# Tuning a minibinder against a Saccharothrix anti-sigma factor antagonist

The target was an anti-sigma factor antagonist from Saccharothrix, or possibly one domain of it.

Target sequence: MDDRLNRGGPVRIETTVVGDAVVVCVAGDVDMAPACSPRNEVLGRLDARPSALVVDLSEVTFFGSPGISALVAASQKAERLGVRFAVVADQRAVLRPLQVTGVASTLDVYASRADALDARPGVPAPGSGS

Starting minibinder: SLEKLRDRIIDELESQYPGTKFIIVSEVLDDDGIMKVELVAEGNPNIKKVRIVVEPDGDGLIAYAIIFMVDDNGKEFQPYIILRMPKNDN

Computed backbone of the complex, before any changes:
């Protein structure tokens, strides 16, 4: 397979703090285990026990097995630490792999960053208790 | 073609699980052009079954393999394989 046909380019990661929540933004192709691993960034940010960790995948152009594995690992770690974990995606490139693999039903997936951040901590766990 | 990508993801399964033979037990192509394949595994007791989905993805094709596994303690887990086939290769 010719990797140059993957128009999303190499994975890019940007982490920001919004209030007491951490937002990890991922862009490009999440297909191989690149040097800038989204998995390592997300798992590392959970150690600080933010009020919420939001993984924003809205700029992802391909979401392969390493991406799915990273979300599962992050969700499990967030649960152990009592950290609210949310995923932002509205495109087929991310939603369809999550649906086909059955992983979507174990995650809190929001269509926008605003929706993920507006989830209030008073009763924070819609679907996350499963 | 759907069959070509199905065969490629089965080859990848055999590469990742050497000594395991994957046998198709059902294959259905639905009206939306989605191929769904069920497989059993011989030679690895930790693999209970495999489900493959092959479908259109833009101008090309994409395949998903979901491997239903159990570890030695009886805990279930599901590794995944995803392959793309661009339009010039299908």
């Amino acid at each position: 397979m010719d990797d140059r046909l993957n128009r999303g380019g190499p994975v890019r990661i940007e982490t920001t703090v919004v209030g007491d929540a951490v937002v990890v933004c991922v862009a490009g192709d999440v297909d191989m285990a690149p040097a800038c691993s989204p998995r390592n960034e997300v798992l590392g940010r959970l150690d600080a026990r933010p009020s919420a960790l939001v993984v924003d995948l809205s700029e992802v152009t391909f979401f392969g097995s390493p991406g799915i594995s990273a979300l599962v690992a992050a969700s499990q770690k967030a649960e152990r630490l009592g950290v609210r974990f949310a995923v932002v995606a509205d495109q087929r490139a991310v939603l369809r792999p999550l649906q086909v693999t059955g992983v979507a039903s174990t995650l809190d997936v929001y269509a926008s960053r605003a929706d993920a951040l507006d989830a209030r901590p008073g009763v924070p766990a819609p679907g996350s208790g499963s | 073609s759907l069959e070509k990508l199905r065969d490629r993801i089965i080859d990848e399964l055999e590469s990742q699980y050497p000594g395991t033979k994957f046998i198709i037990v059902s294959e259905v192509l639905d009206d939306d052009g989605i191929m769904k394949v069920e497989l059993v595994a011989e030679g690895n007791p930790n693999i209970k079954k495999v489900r493959i989905v092959v479908e259109p993805d833009g101008d090309g094709l994409i395949a998903y393999a979901i491997i239903f596994m159990v570890d030695d303690n009886g805990k279930e887990f599901q590794p995944y394989i995803i392959l793309r086939m661009p339009k010039n290769d299908n």

Every structure described here, and every gain, loss or tie in binding, was computed rather than measured.

## 1. Gly60→Trp and Tyr80→Phe

The first variant changed two positions in the starting design, our initial incumbent. Gly60, on the binder's fourth strand, had no lasting contact with the target. Tyr80, on the fifth, rested against the target's Ile68, Thr101 and Val103 and made a backbone hydrogen bond to its Ser65.

For this pair, predicted binding was higher, and the variant became the incumbent. Phe80 kept the hydrogen bond and lay against target Ser65, Ile68 and Thr101, while Trp60 found no stable partner. Elsewhere, the binder's Asp57 picked up target Arg92, and its Ile62 met target Phe62. Shedding a hydroxyl may have suited the largely nonpolar patch around position 80, but neither mutation could be credited alone.

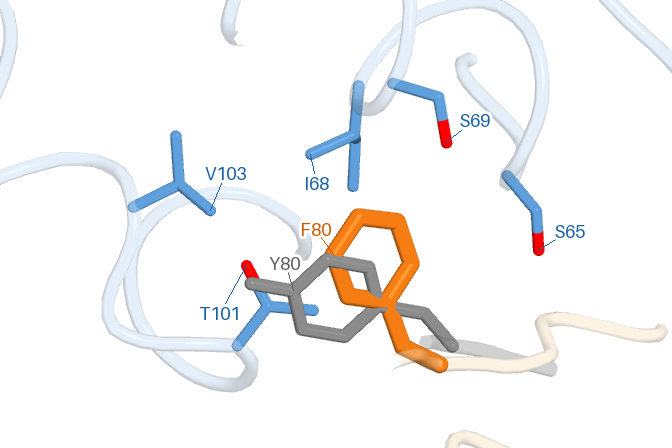
Tyr80→Phe near target Ser65, Ile68 and Thr101, with the old side chain in gray, the new one in orange and target residues in blue. Dashes in these pictures mark polar contacts in a single prediction; some don't hold up in repeat predictions, and the text doesn't count them.

## 2. Glu55→Arg, Pro56→Thr, Phe80→Leu and Arg84→Lys

On the binder's third strand, Glu55 formed salt bridges with target Arg92 and Arg96, and Pro56 grazed Arg92. Phe80 sat against target Ser65, Ile68 and Thr101. Arg84 paired with the target's Asp29 and Asp31 and leaned on its Phe62.

If tested, this variant would be expected to fall far behind the incumbent. The model could not place it on the target with confidence. Arg55 put a positive charge where two target arginines had been, making repulsion a plausible cause, though the smaller Leu80 or shorter Lys84 could also have contributed.

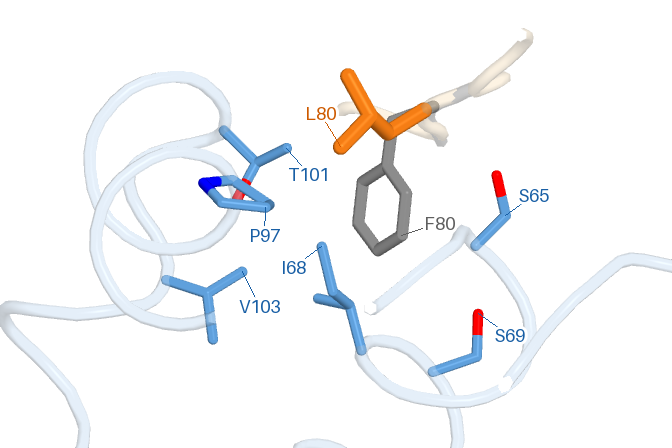
Phe80→Leu near target Ser65, Ile68 and Thr101, with the variant overlaid on the earlier design's pose.

## 3. Tyr64→Phe and Phe80→Met

Both of these binder aromatics met helical parts of the target. Tyr64, on the fourth strand, covered Pro97 and Val100, while Phe80 touched Ser65, Ile68 and Thr101.

Our model estimated that the two mutations sharply diminished binding, and it found no reliable arrangement for the complex. Flexible methionine may have been a poor substitute for a flat, rigid ring, which would fit the previous variant with leucine there. Losing the Tyr64 hydroxyl could have mattered too.

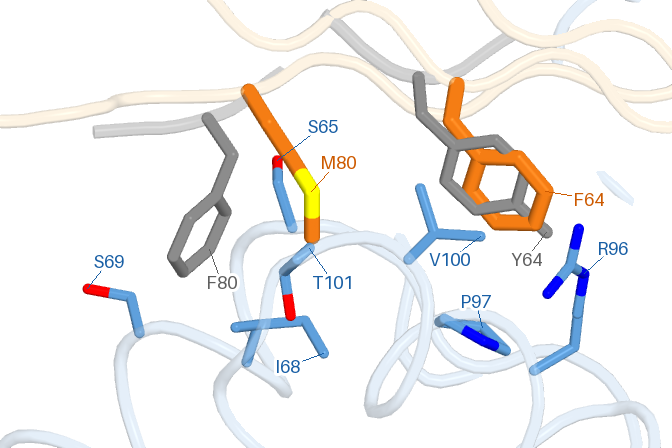
Phe80→Met and Tyr64→Phe, with target Ser65, Ile68, Pro97, Val100 and Thr101.

## 4. Val53→Pro

Val53, on the binder's third strand, made a hydrophobic contact with the target's Val100.

With proline here, predicted binding was lower. Pro53 had no persistent contact with the target, so losing the valine-to-valine fit was a likely cost. Proline also lacks the backbone NH used in strand pairing and may have disturbed the sheet.

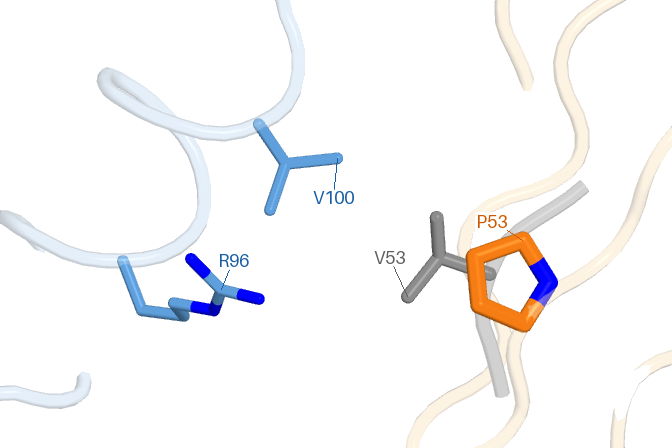
Val53→Pro beside target Arg96 and Val100.

## 5. Glu55→Asp and Ile66→Thr

The binder's Glu55 lay along target Arg96 and formed salt bridges with both it and Arg92. Ile66, on the fourth strand, only brushed target Val100 and Thr101.

In a test, this pair would be expected to finish well behind the incumbent. Asp55 kept both salt bridges but no longer nestled against Arg96, and Thr66 made the same faint contacts as isoleucine. Aspartate is one methylene shorter than glutamate and less comfortable in a strand, so the right charge may not have been enough. These modest contact changes did not fully explain so large a drop.

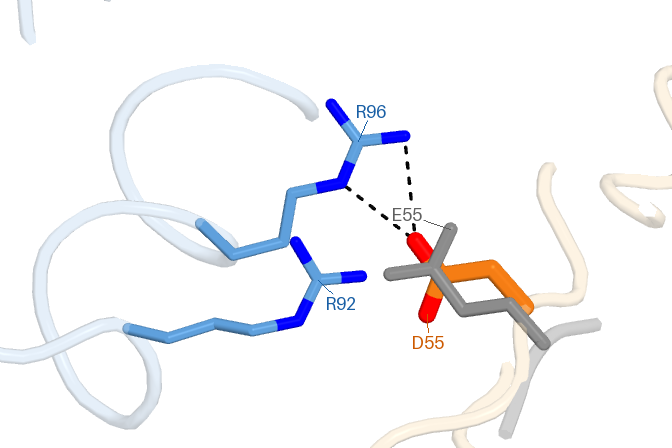
Glu55→Asp with target Arg92 and Arg96.

## 6. Lys36→His, Pro56→Glu, Asp57→Leu and Met85→Gln

Lys36, on the binder's second strand, and Met85, on its fifth, had no regular partners on the target. Pro56 skimmed target Arg92, and Asp57 sat against that arginine in a salt bridge.

The model estimated that these mutations boosted binding, and all four passed into the new incumbent. Leu57 lay against both Arg92 and Arg96 of the target. Glu56 only skimmed Arg92, and His36 and Gln85 stayed out of the interface. Meanwhile, the binder's Glu55 lost its bridge to Arg92, and its Ile82 lost contact with target Phe62.

Arginine has a hydrocarbon stem beneath its charged tip, and covering those stems with leucine may have outweighed the lost salt bridges. Removing a proline from the strand could also have helped.

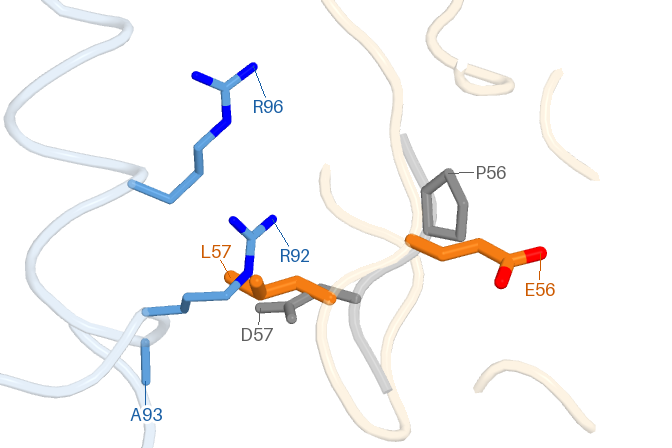
Asp57→Leu and Pro56→Glu near target Arg92, Ala93 and Arg96.

## 7. Val53→Ser

This variant put a small polar residue in place of the binder's Val53, which still rested on target Val100.

For Val53→Ser, computed binding was lower. Ser53 left Val100 and only grazed target Arg96. Nearby binder residues shifted: Glu55 regained its bridge to Arg92, Tyr64 reached Arg96 and Ile66 settled on Thr101, while Leu57 lost Arg96. Serine and proline had both given up Val100, suggesting that this spot favored a branched, hydrophobic side chain.

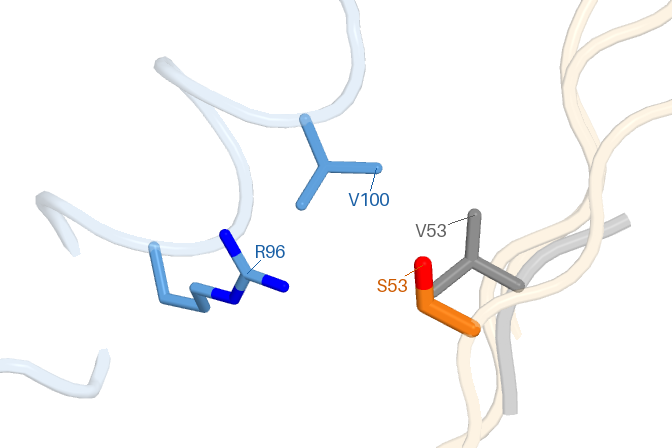
Val53→Ser beside target Arg96 and Val100.

## 8. Pro79→Glu

Pro79 sat on the binder's fifth strand, next to Phe80, with no sustained target contact of its own.

If tested, Pro79→Glu would be expected to come out ahead, so it joined the incumbent. Glu79 did not engage the target either, but other binder residues adjusted. Ile66 gained target Thr101, Phe80 traded its packing against Ser65 for Val103, and Ile82 closed in on Ser65. The benefit was probably indirect, with the proline's removal letting the strand seat its side chains better.

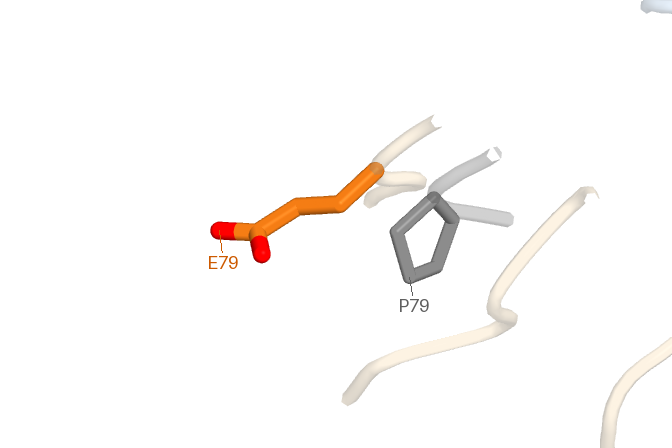
Pro79→Glu, with no target residue near enough to be drawn.

## 9. Asn90→Arg

Asn90, the binder's last residue, lay in a loop with no consistent hold on the target.

Our model estimated that arginine here left binding about the same, and the incumbent stayed. Arg90 likewise found no partner, so its added charge apparently had little to act on.

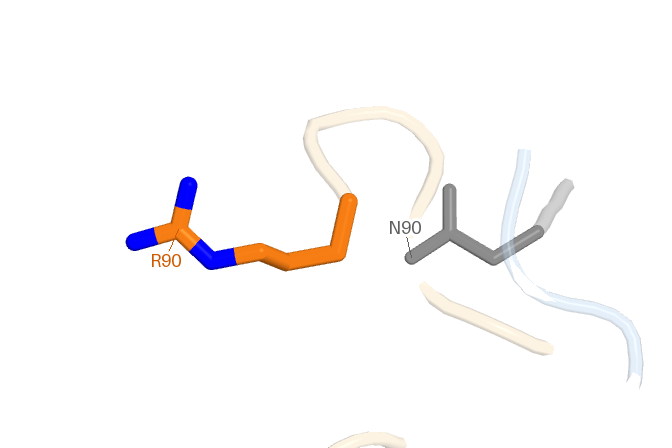
Asn90→Arg, with the old binder overlaid on the new pose and no target residue close enough to show.

## 10. Ile62→Met

The binder's Ile62, on the fourth strand, made only light contact with the target's Phe62, a loop residue.

For Ile62→Met, predicted binding held roughly steady, and isoleucine was retained. Met62 lay more fully against the target's ring. That extra contact may have been offset by the cost of ordering a more flexible side chain.

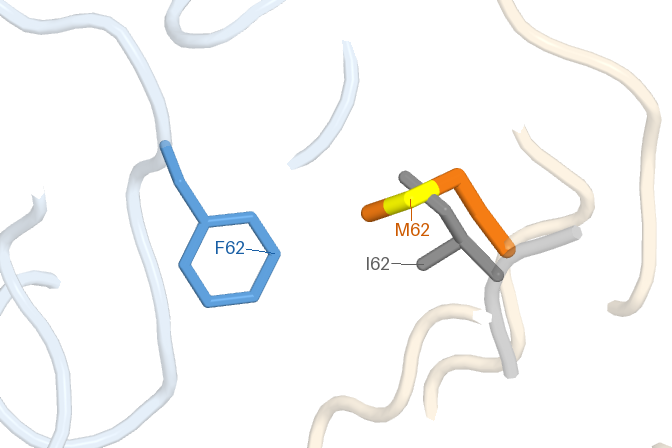
Binder Ile62→Met next to target Phe62.

## 11. Glu55→Leu, Tyr64→Glu, Ile66→Glu and Asn90→Thr

Three of these binder positions faced one helical stretch of the target. Glu55 paired with Arg96, Tyr64 covered Pro97 and Val100, and Ile66 touched Thr101. Asn90 had no steady partner.

Put to a test, this variant would be expected to trail the incumbent by a wide margin. No trustworthy docking emerged. The mutations removed the acid that paired with Arg96 and put new acids opposite a largely nonpolar surface, where shielding a charge from water is costly. Either mismatch could have been responsible.

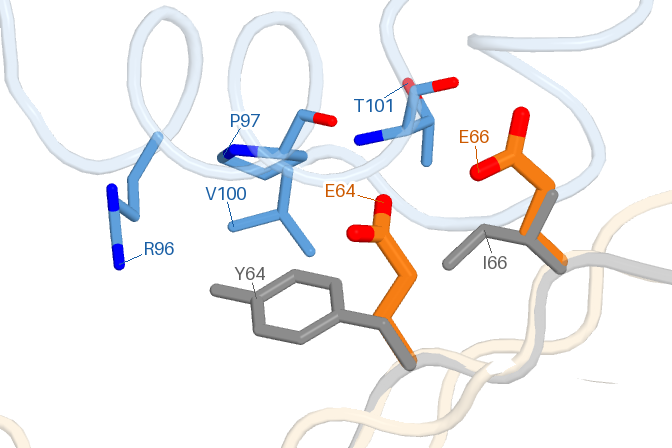
Tyr64→Glu and Ile66→Glu near target Arg96, Pro97, Val100 and Thr101, with the variant overlaid on the earlier design's pose.

## 12. Asp59→Glu, Ile66→Leu, Ile82→Leu and Asp89→Asn

In the binder's loops, Asp59 brushed target Leu5 and Asp89 had no lasting contact. Ile66 touched target Thr101, while Ile82, on the fifth strand, sat against the target's Phe62, Gly64 and Ser65.

The model estimated that this set greatly weakened binding. Leu66 added target Val100, and Leu82 gave up Phe62 while reaching Ile68 and Pro97. Neither Glu59 nor Asn89 held onto the target. The wider contacts did not account for the loss. One possibility was that leucine, which branches farther from the backbone than isoleucine, fitted these strand positions less well.

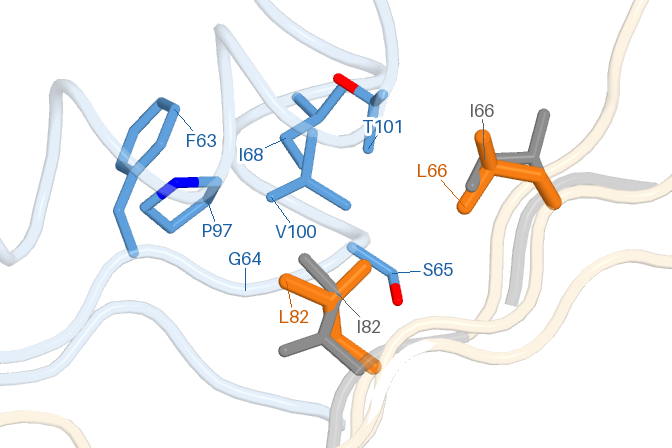
Ile82→Leu and Ile66→Leu among target Gly64, Ser65, Ile68, Pro97, Val100 and Thr101.

## 13. Ile82→Thr

Here the binder's Ile82 changed alone. It had rested against target Phe62, Gly64 and Ser65, where a loop runs into a helix.

For Ile82→Thr, predicted binding was higher, making this the new incumbent. Thr82 let go of Phe62, stayed against Gly64 and Ser65, and formed a hydrogen bond to the Ser65 backbone. Backbone groups at the start of a helix often lack partners. Threonine probably supplied one while keeping the branching close to the backbone that suits a strand.

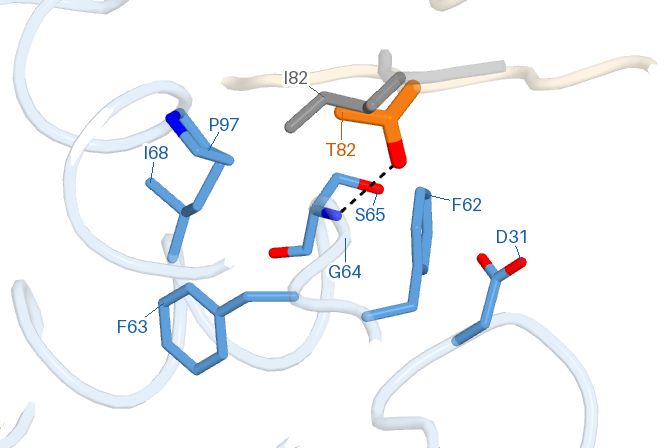
Ile82→Thr with target residues including Phe62, Gly64 and Ser65.

## 14. Ile81→Leu

Ile81 lay between the binder's Phe80 and Thr82 and made only glancing contact with target Ser65.

If tested, Ile81→Leu would be expected to come out about level with the incumbent, which stayed in place. Leu81 touched Ser65 just as lightly. Side chains alternate faces along a strand, so this one probably pointed mostly away from the target.

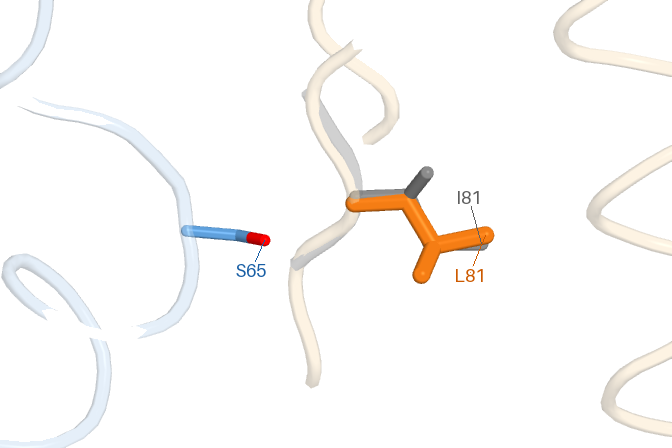
Ile81→Leu near target Ser65.

## 15. Ile66→Thr

The binder's Ile66 rested against target Thr101. Threonine had appeared here in variant 5, but only alongside Glu55→Asp.

Our model estimated that the lone mutation made little difference to binding, and it was not carried forward. Thr66 merely grazed Thr101, suggesting that a snug contact here was dispensable. This also pointed to Asp55 as the likelier problem in variant 5, although the binder had changed in between.

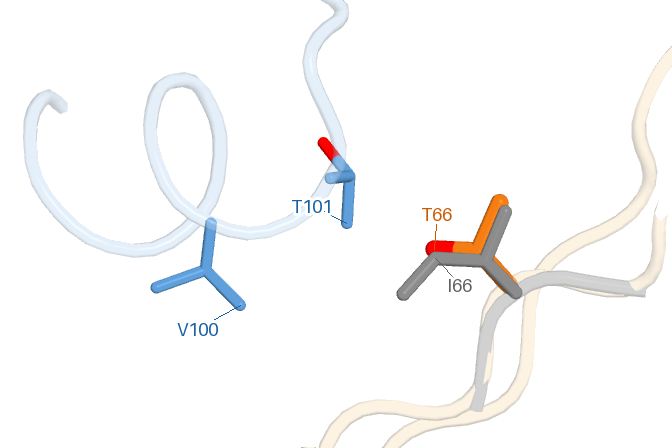
Ile66→Thr beside target Val100 and Thr101.

## 16. Phe80→Tyr and Thr82→Ile

This variant restored two starting residues. The binder's Phe80 sat among target Ile68, Val72, Thr101 and Val103, and its Thr82 lay against Gly64 and Ser65, hydrogen-bonded to the latter's backbone.

For the double reversal, computed binding was lower. Tyr80 lost Val72, and Ile82 regained target Phe62 but gave up the hydrogen bond. The binder's Trp60 and Pro86 also met target Leu5. Given variant 13, losing threonine could have explained the decline by itself, so the cost of tyrosine remained uncertain.

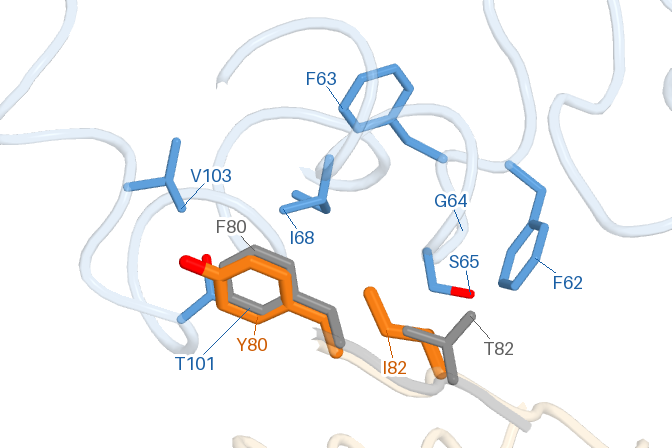
Phe80→Tyr and Thr82→Ile, with target Phe62, Gly64, Ser65, Ile68, Thr101 and Val103.

## The best design and what this target wants

The best design was variant 13, carrying Lys36→His, Pro56→Glu, Asp57→Leu, Gly60→Trp, Pro79→Glu, Tyr80→Phe, Ile82→Thr and Met85→Gln. Its interface was modelled with confidence, and its predicted binding was far better than that of the starting design.

Final sequence: SLEKLRDRIIDELESQYPGTKFIIVSEVLDDDGIMHVELVAEGNPNIKKVRIVVEELGDWLIAYAIIFMVDDNGKEFQEFITLRQPKNDN

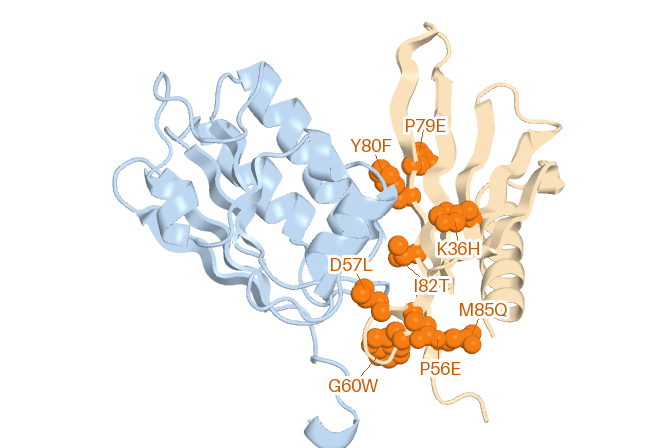
The whole final complex, with the target in pale blue, the binder in pale orange and side chains that differ from the start as orange spheres.

The predictions favored three binder strands presenting a mostly hydrophobic center. Phe80 met the target's Ile68, Val72, Thr101 and Val103, Tyr64 covered its Pro97 and Val100, and Val53 added a branched nonpolar contact with Val100. Beside them, position 82 did best with threonine, which could hydrogen-bond to the target's Ser65 backbone.

Complementary charges flanked that center. The binder's Glu55 paired with target Arg96, with Leu57 lying across Arg92 and Arg96. Its Arg84 bridged target Asp29 and Asp31 and leaned on Phe62. Away from the contacts, glutamate was favored over proline at binder position 79. There was room for methionine at 62, threonine at 66, leucine at 81 and arginine at 90.

The clearest things to avoid were proline or serine at binder position 53. The predictions also argued against replacing Glu55, even with aspartate, and against losing the ring at 80, putting acids at 64 and 66, or using leucine at 66 and 82. Those warnings were less certain, because each came from variants with several mutations at once.